# A minibinder against a Campylobacter META domain protein

One arginine on the target meets both strands of the starting binder, forming a salt bridge with one and a backbone hydrogen bond with the other. It belongs to the META domain-containing protein of Campylobacter avium, a putative heat shock protein HslJ, and the binder is a 63-residue miniprotein. All structures and binding effects here are computed estimates, and none has been tested at the bench.

Target sequence: MLKKLTLCLFALLFITSCAKNTSELSSEKEKSVLATYELSVMKINNKSIKVPKGFEIILFDDNTLSYKGCNVGFGSYQKSDSEISVQISGLTRKMCEKNLMDLENTFVGAFRGEFKTQTSGKNISFINKNSNFFFNILEK

Starting binder: NPPPLDDMEEYEFEFYYKDENGRRKRLIIGAYLKKGMSEDEVIEVAERFFREYYEEKLKERRQ

Predicted structure:
Amino acid sequence: MLKKLTLCLFALLFITSCAKNTSELSSEKEKSVLATYELSVMKINNKSIKVPKGFEIILFDDNTLSYKGCNVGFGSYQKSDSEISVQISGLTRKMCEKNLMDLENTFVGAFRGEFKTQTSGKNISFINKNSNFFFNILEK
Amino acid sequence: NPPPLDDMEEYEFEFYYKDENGRRKRLIIGAYLKKGMSEDEVIEVAERFFREYYEEKLKERRQ
Repeated sequence: MLKKLTLCLFALLFITSCAKNTSELSSEKEKSVLATYELSVMKINNKSIKVPKGFEIILFDDNTLSYKGCNVGFGSYQKSDSEISVQISGLTRKMCEKNLMDLENTFVGAFRGEFKTQTSGKNISFINKNSNFFFNILEK
Repeated sequence: NPPPLDDMEEYEFEFYYKDENGRRKRLIIGAYLKKGMSEDEVIEVAERFFREYYEEKLKERRQ
């Protein structure tokens, strides 16, 4: 079922929350980036899929994550020593080139739940029984 | 074409705004959001997606 929301943004691109404490929109800059990972390969059910540059996740110190690929998304994660659980909570629905759309749909569909992590040099992998995600660790 | 996630619902965000030249514009952003979000949370997401779109559009400089 499609839900619709209309917003009128009158004040010269002032994208502030309505009468809310304005610090909430301003304070999105308060959280710090802990890690930026660029997806390079997905291995799903023993099938390896190369990923072009530009598919990234960003982990923040408030346990939120951001995703950027064809669409943009957001979610949360909980990390311990060598494990991470991830949840995607929202994603834009932009039409993209078919190959990129297929890659993104594959990623978003499998990038959920619990994984073990392995770090080696400038690479980190998220691994569970059905999926292995290989990332390059980016500076910042 | 959308990801088959049972815990998501489809949204269409419609924005009316003025660009840097004072021209009135209309933008529609489709999205999938997890069920159970409050109205305030949905509004915050819509504003975030709009800001990200507009910043990218300024970078691209295309039409």

The arginine is target R93. The binder's first strand pairs with the target's N-terminal segment, from K3 to L9, and its second runs along target S89 to R93. Its helix lies over target V72 and F74. Changes are always in the binder, and each mutant is compared with the parent, the best design up to that point.

## The first strand and the helix

We begin with F13→N + E47→V + R48→N. Binder F13 rests on target L5, while E47 only grazes target L7 and R48 grazes target E28 and F74. If these changes are introduced, the predicted verdict for binding is severe impairment, and the parent stays. No reliable bound arrangement emerges. Losing the nonpolar ring at position 13 is a plausible cause, though the changes are not separated.

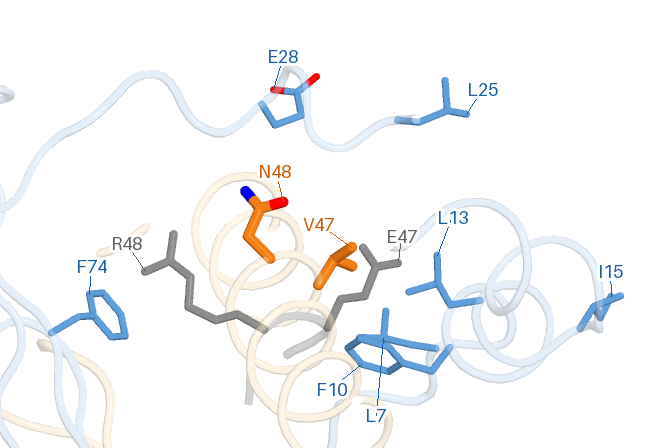
E47→V + R48→N near target L7, E28 and F74, with old side chains gray, new ones orange and target residues blue. In every panel, a dashed line is a polar contact in that particular model; the discussion ignores those that don't recur across predictions.

Next comes M8→G + Y16→D. Binder M8 lies against target I88 and S89. Y16 covers target T6 and C8, and its backbone bonds to target L7 and L9. According to the structural model, this pair decreases binding, so it is dropped. Again the binder cannot be placed with confidence. Both changes remove bulk, and both new residues are poor strand formers.

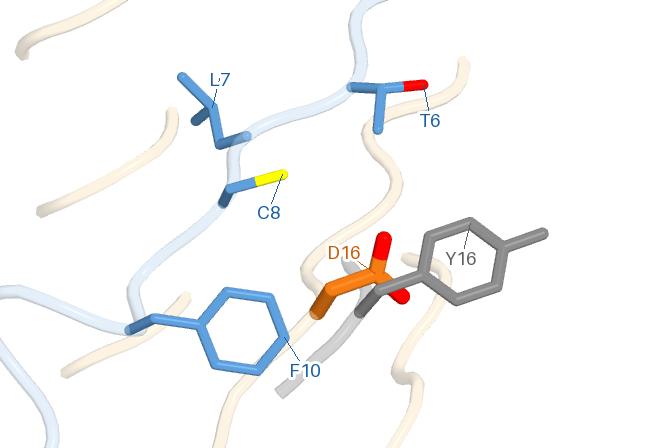
Y16→D beside target T6, L7, C8 and F10.

## The N-terminal loop and the second strand

L5→F alters a binder leucine that only brushes target V108 and R112. The mutant is predicted to gain affinity and becomes the parent. The ring sits against target L91, N105, V108 and G109, and binder R48 settles onto target F74. A larger side chain probably fills space that leucine leaves open, helped by target G109 having no side chain in the way.

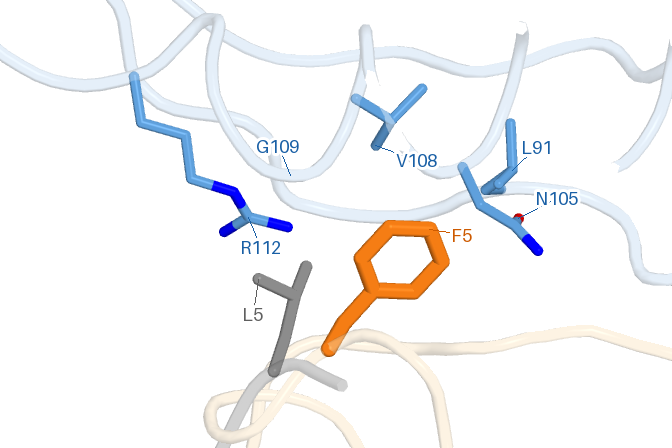
L5→F among target L91, N105, V108, G109 and R112.

In K18→R + K34→L + E52→Y, the old K18 touches target F10, K34 lies on target S89 and bonds to its backbone, and E52 scarcely reaches target V72. In the model, the combination seems to enhance affinity, and all three are carried forward. L34 keeps the backbone bond and adds target Q87, Y52 rests on target V72, and R18 merely skims target L9. Better nonpolar coverage at 34 and 52 is a reasonable explanation, but neither is tested alone.

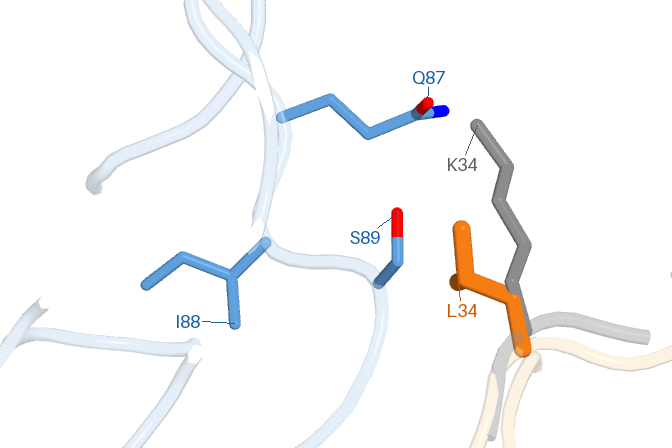
K34→L beside target Q87, I88 and S89.

## Around target R93 and F74

Consider E10→L + V42→F + R48→L. Binder E10 forms the salt bridge with target R93 and also touches target L2. V42 grazes target L5, and R48 lies on target F74, close to the like charge of target K31. The modeled mutant looks like a much worse binder than the parent and is discarded. F42 reaches target L5 and L48 stays on target F74, but the salt bridge is gone, as is the backbone bond from binder Y16 to target L7. Added grease apparently cannot offset these losses.

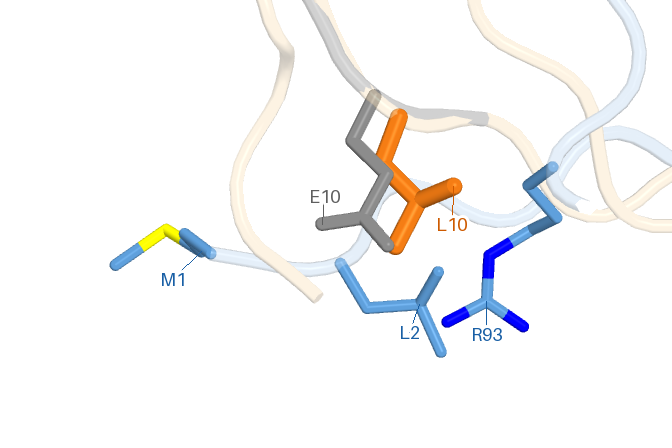
E10→L near target M1, L2 and R93.

The next mutant is D7→A + A31→E + F49→N. Binder D7 pairs with the charge of target R112, A31 lightly meets target L91 to R93, and F49 nestles among target F74, G90, L91 and T92. With these changes, the computed verdict is impaired binding, and the parent stands. A7 has no lasting contact, while E31 leans on target L91 and T92. N49 shifts toward target V72 and G73 and bonds to the backbone of target F74. That bond is probably poor payment for a well-enclosed ring and a salt bridge.

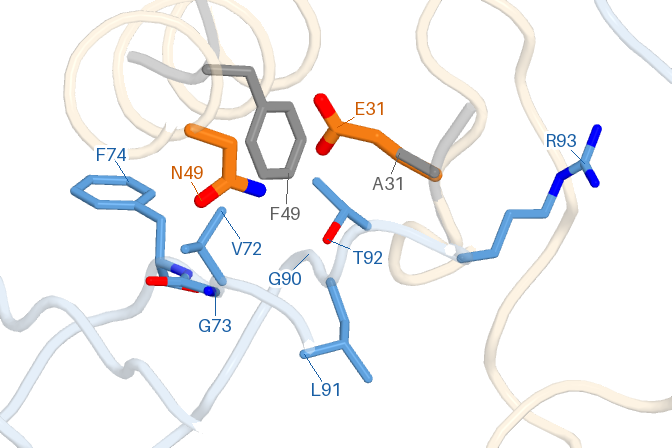
F49→N + A31→E among target V72 to F74 and G90 to R93.

L33→N + Y52→E replaces the binder side chains that rest on target G90 and V72, respectively. The structural model indicates a large decrease in binding, so neither is kept. It offers no dependable pose to inspect. Both changes make a nonpolar contact polar, but the starting design already has E52, which puts some suspicion on N33.

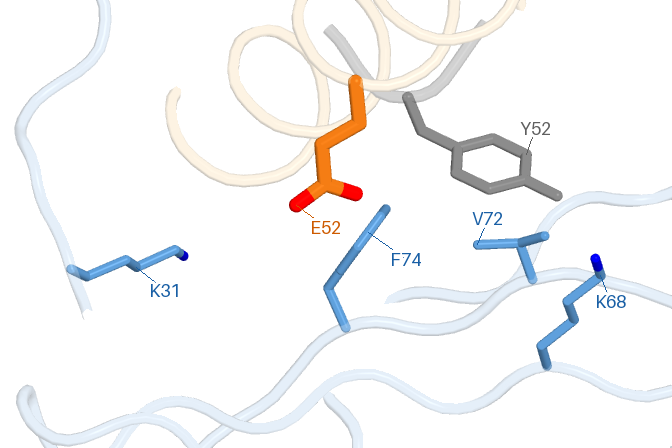
Y52→E near target K31, K68, V72 and F74, with the mutant laid onto the earlier design's pose.

## Along the paired strands

Y16→H exchanges the binder ring that covers target T6 and C8. This mutant is expected to keep about the parent's affinity and is not adopted. The backbone bonds to target L7 and L9 survive, although the side-chain contacts fade and binder E14 loses its hydrogen bond to target T6. This suggests that the tyrosine ring itself is dispensable here.

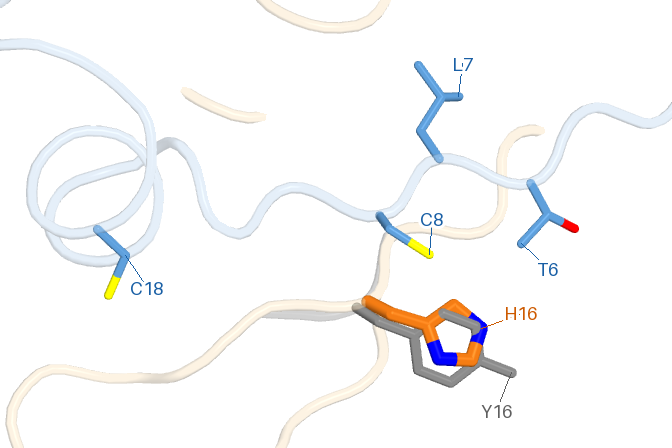
Y16→H near target T6, L7, C8 and C18.

Y11→W enlarges a binder ring that lies along target K3. The change seems to leave predicted affinity intact, and the parent is retained. Tryptophan spreads across target K3, K4 and L5, so a wider contact need not bring a gain.

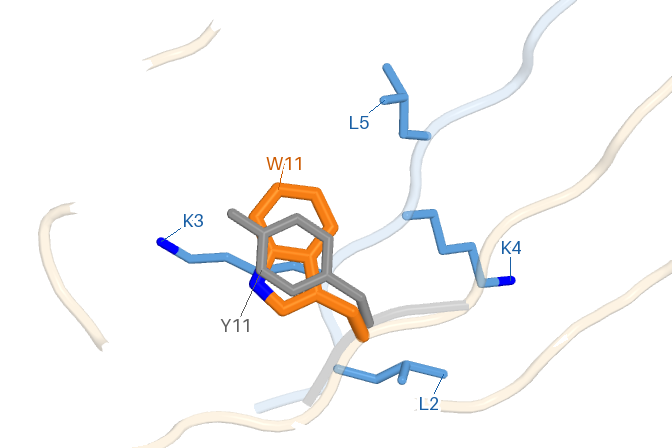
Y11→W alongside target L2 to L5.

M37→Q alters a binder loop residue resting on target S89. In the model, the mutant looks neither better nor worse than the parent, which stays. Glutamine donates a hydrogen bond to the backbone of target S89. Being unbranched near its base and similar in length to methionine, it may simply trade one modest contact for another.

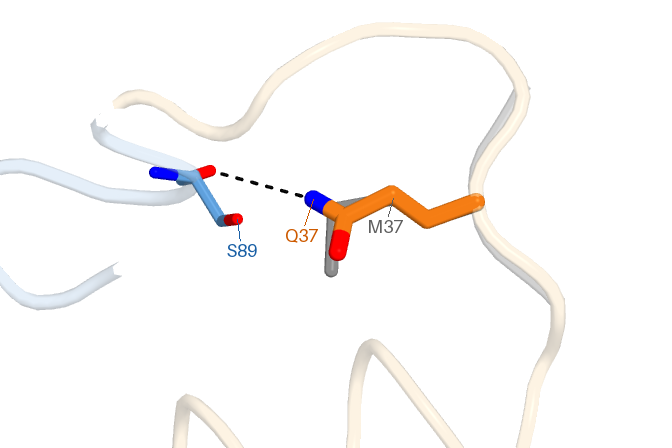
M37→Q beside target S89.

Now take L34→G + I43→Y. Binder L34 covers target Q87 and S89, while I43 is just within reach of target L5, L7 and I15. If both are introduced, the prediction is impaired binding, and they are set aside. Y43 does press on target L5 and L7, but G34 retains only its backbone bond to target S89. The lost side chain and glycine's flexibility may outweigh the new packing.

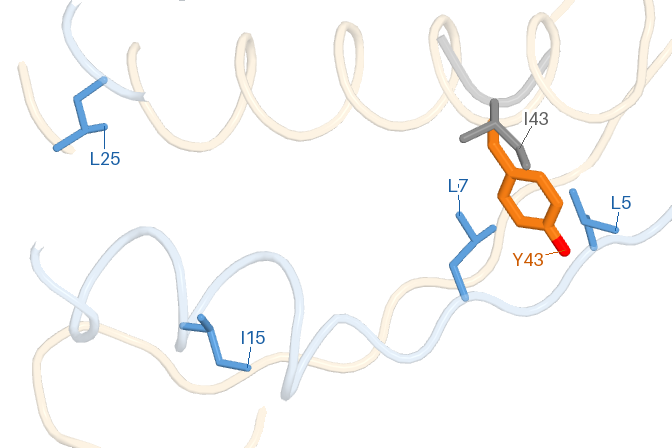
I43→Y near target L5, L7, I15 and L25.

D6→P + Y11→W + Y16→H revisits the binder rings on target K3 and on target T6 and C8, and adds a loop position with no stable target contact. According to the model, this set increases binding, and it becomes the parent. W11 spans target K3 to L5, H16 keeps its backbone bonds and touches target C8, and P6 makes no steady contact. Proline may stiffen the loop, but it is never tested alone, and the two individually neutral changes could cooperate.

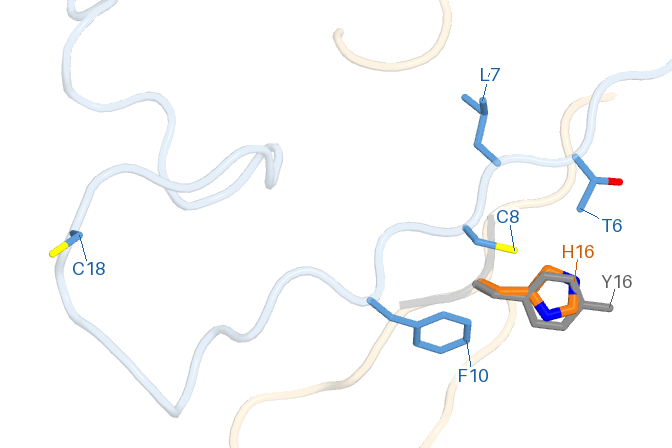
Y16→H near target T6, L7, C8, F10 and C18.

M37→L returns to the binder methionine on target S89. The mutant is predicted to lose affinity and is rejected. Leucine only skims target Q87 and S89, and new hydrogen bonds from binder R48 to the backbone of target L65 and G75 do not rescue it. Methionine and glutamine both reach target S89, so reach probably matters more here than hydrophobicity.

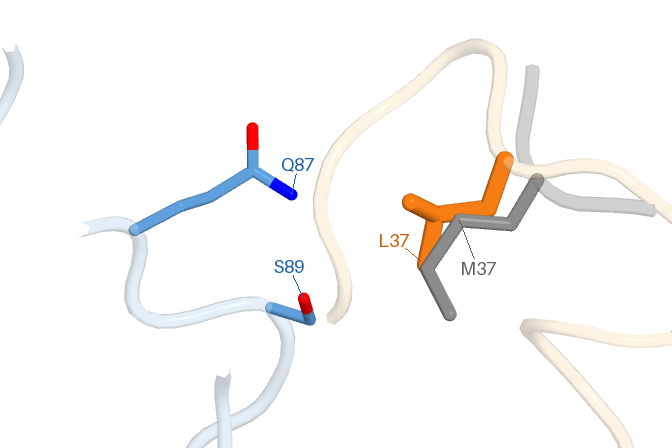
M37→L near target Q87 and S89.

F15→V shrinks a binder side chain that lies across target L7 and L9. This seems to diminish computed affinity, so F15 stays. Valine reaches target L9 but not L7, and binder M37 slips off target S89. Although valine favors strands, it is probably too short to bridge these leucines.

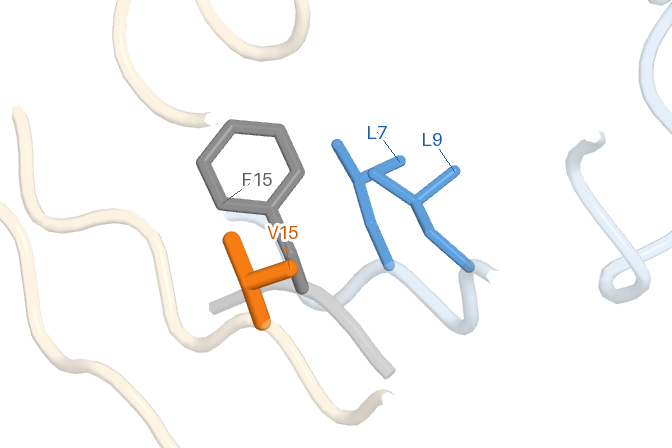
F15→V beside target L7 and L9.

In H16→K + Y17→L + L34→R, the old binder residues touch target C8, target L9, and target Q87 and S89, respectively. The modeled mutant looks like a weaker binder than the parent and goes no further. All those contacts persist, as do the backbone bonds, and K16 even adds target T6. The contacts do not explain this result.

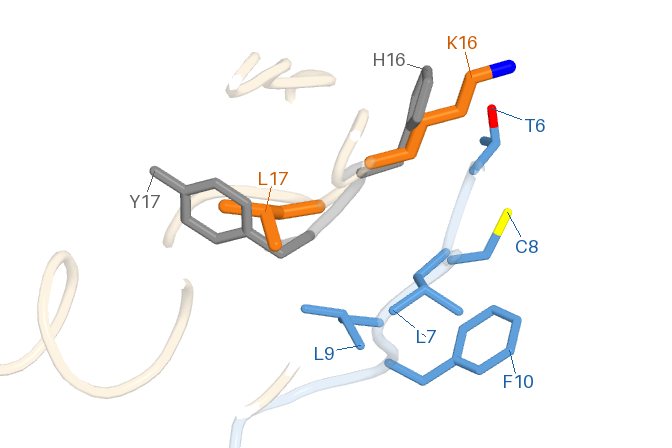
H16→K + Y17→L along target T6 to F10.

A31→V + L34→D alters the binder alanine that grazes target L91 to R93 and the leucine on target Q87 and S89. With this pair, the predicted verdict is a large impairment, and the parent is kept. V31 meets target T92 and D34 hydrogen-bonds to target Q87. Elsewhere, binder F5 leaves target G109, M8 leaves target I88, and D7 loses its salt bridge to target R112. The pair may shift the second strand enough to unsettle the neighboring loop.

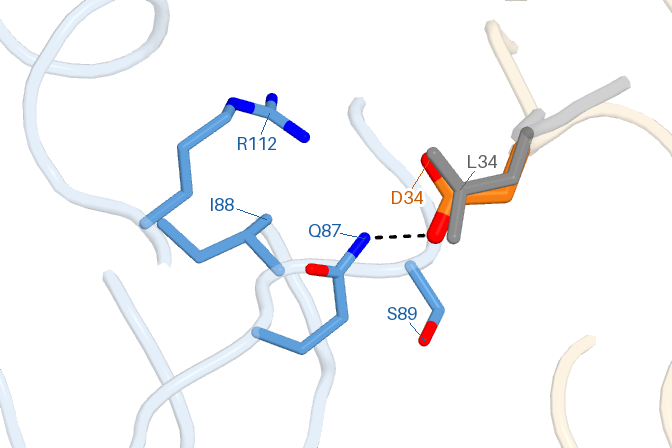
L34→D near target Q87, I88, S89 and R112.

E14→D + R48→Q shortens the binder residue on target T6 and removes the positive charge over target F74, near target K31. The model suggests that binding is essentially unaffected, so the parent remains. D14 preserves the backbone bonds to target L5 and L7, and Q48 still lies on target F74. Relieving the apparent repulsion brings no net benefit in this pairing.

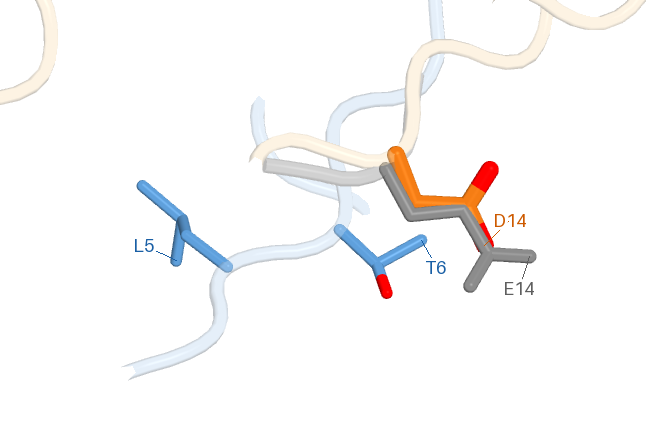
E14→D beside target L5 and T6.

## The loop against the target helix

In F5→H + Y53→W, the old F5 sits against target L91, N105, V108 and G109, and Y53 touches target T92. The mutant is expected to gain affinity and becomes the parent. H5 lies against target G109 and R112, binder P4 takes up contact with target V108, and W53 has no persistent target contact. The loop may seat better, or tryptophan may support the binder's own fold, but the contacts do not settle which.

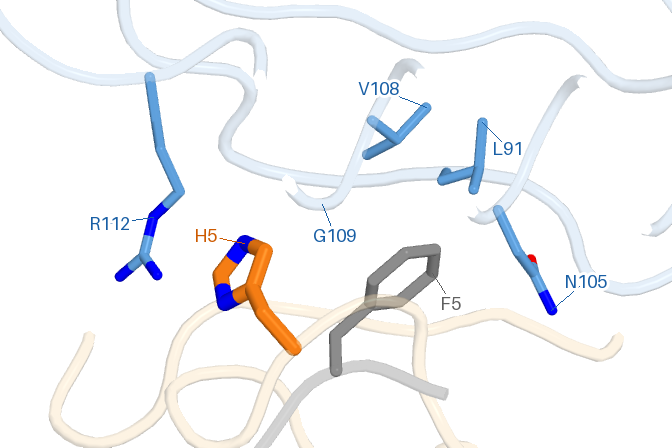
F5→H among target L91, N105, V108, G109 and R112.

H5→F + M8→F + F15→V alters the binder residues on target G109 and R112, on target G90, and on target L7 and L9, respectively. The set seems to diminish predicted affinity sharply and is not kept. F5 returns to target N105, V108 and G109, while binder P4 loses target V108. F8 only grazes its surroundings, and V15 again misses target L7. V15 is unfavorable even alone, and the other changes may deepen the loss.

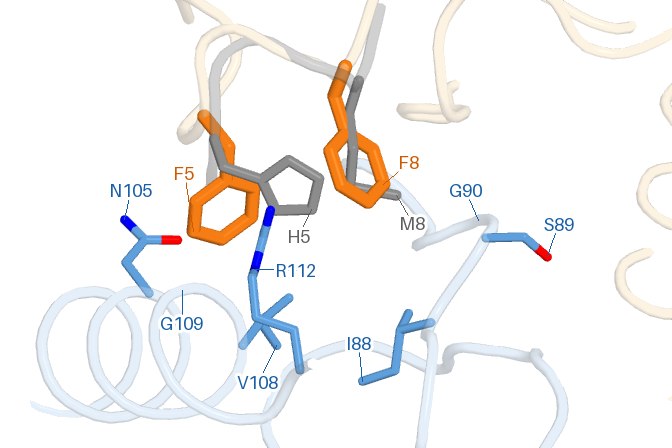
H5→F + M8→F near target I88 to G90, N105, V108, G109 and R112.

## The interface as a whole

The best design is the one produced by F5→H + Y53→W. Relative to the start it carries L5→H + D6→P + Y11→W + Y16→H + K18→R + K34→L + E52→Y + Y53→W. It is predicted to bind far better, and its interface is modeled with confidence.

Final binder: NPPPHPDMEEWEFEFHYRDENGRRKRLIIGAYLLKGMSEDEVIEVAERFFRYWYEEKLKERRQ

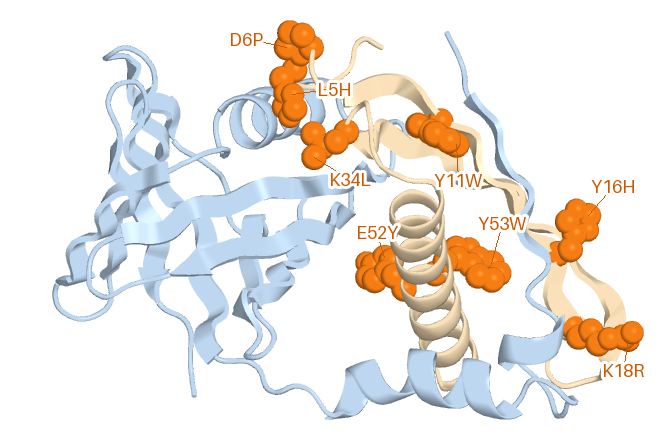
The whole final complex, with the target pale blue, the binder pale orange and side chains that differ from the start as orange spheres.

The predictions favor a binder that pairs its backbone with both target segments, K3 to L9 and S89 to R93, and covers the adjoining nonpolar surface. Single changes support a large ring at binder position 15 across target L7 and L9, a side chain with the reach of methionine or glutamine at 37, and phenylalanine over leucine at 5. Histidine also serves at 5 when accompanied by W53.

Combined changes give less certain support to binder F13 on target L5, L33 on target G90, L34 on target Q87 and S89, F49 by target F74, and Y52 on target V72. They likewise favor keeping acidic residues at binder positions 7 and 10, opposite target R112 and R93.

Binder positions 11 and 16 accept alternative rings, and 14 and 48 tolerate at least one polar substitution. The models argue against putting glycine or aspartate at strand positions 8, 16 and 34, replacing large nonpolar contacts with small polar ones, and giving up a salt bridge for extra grease.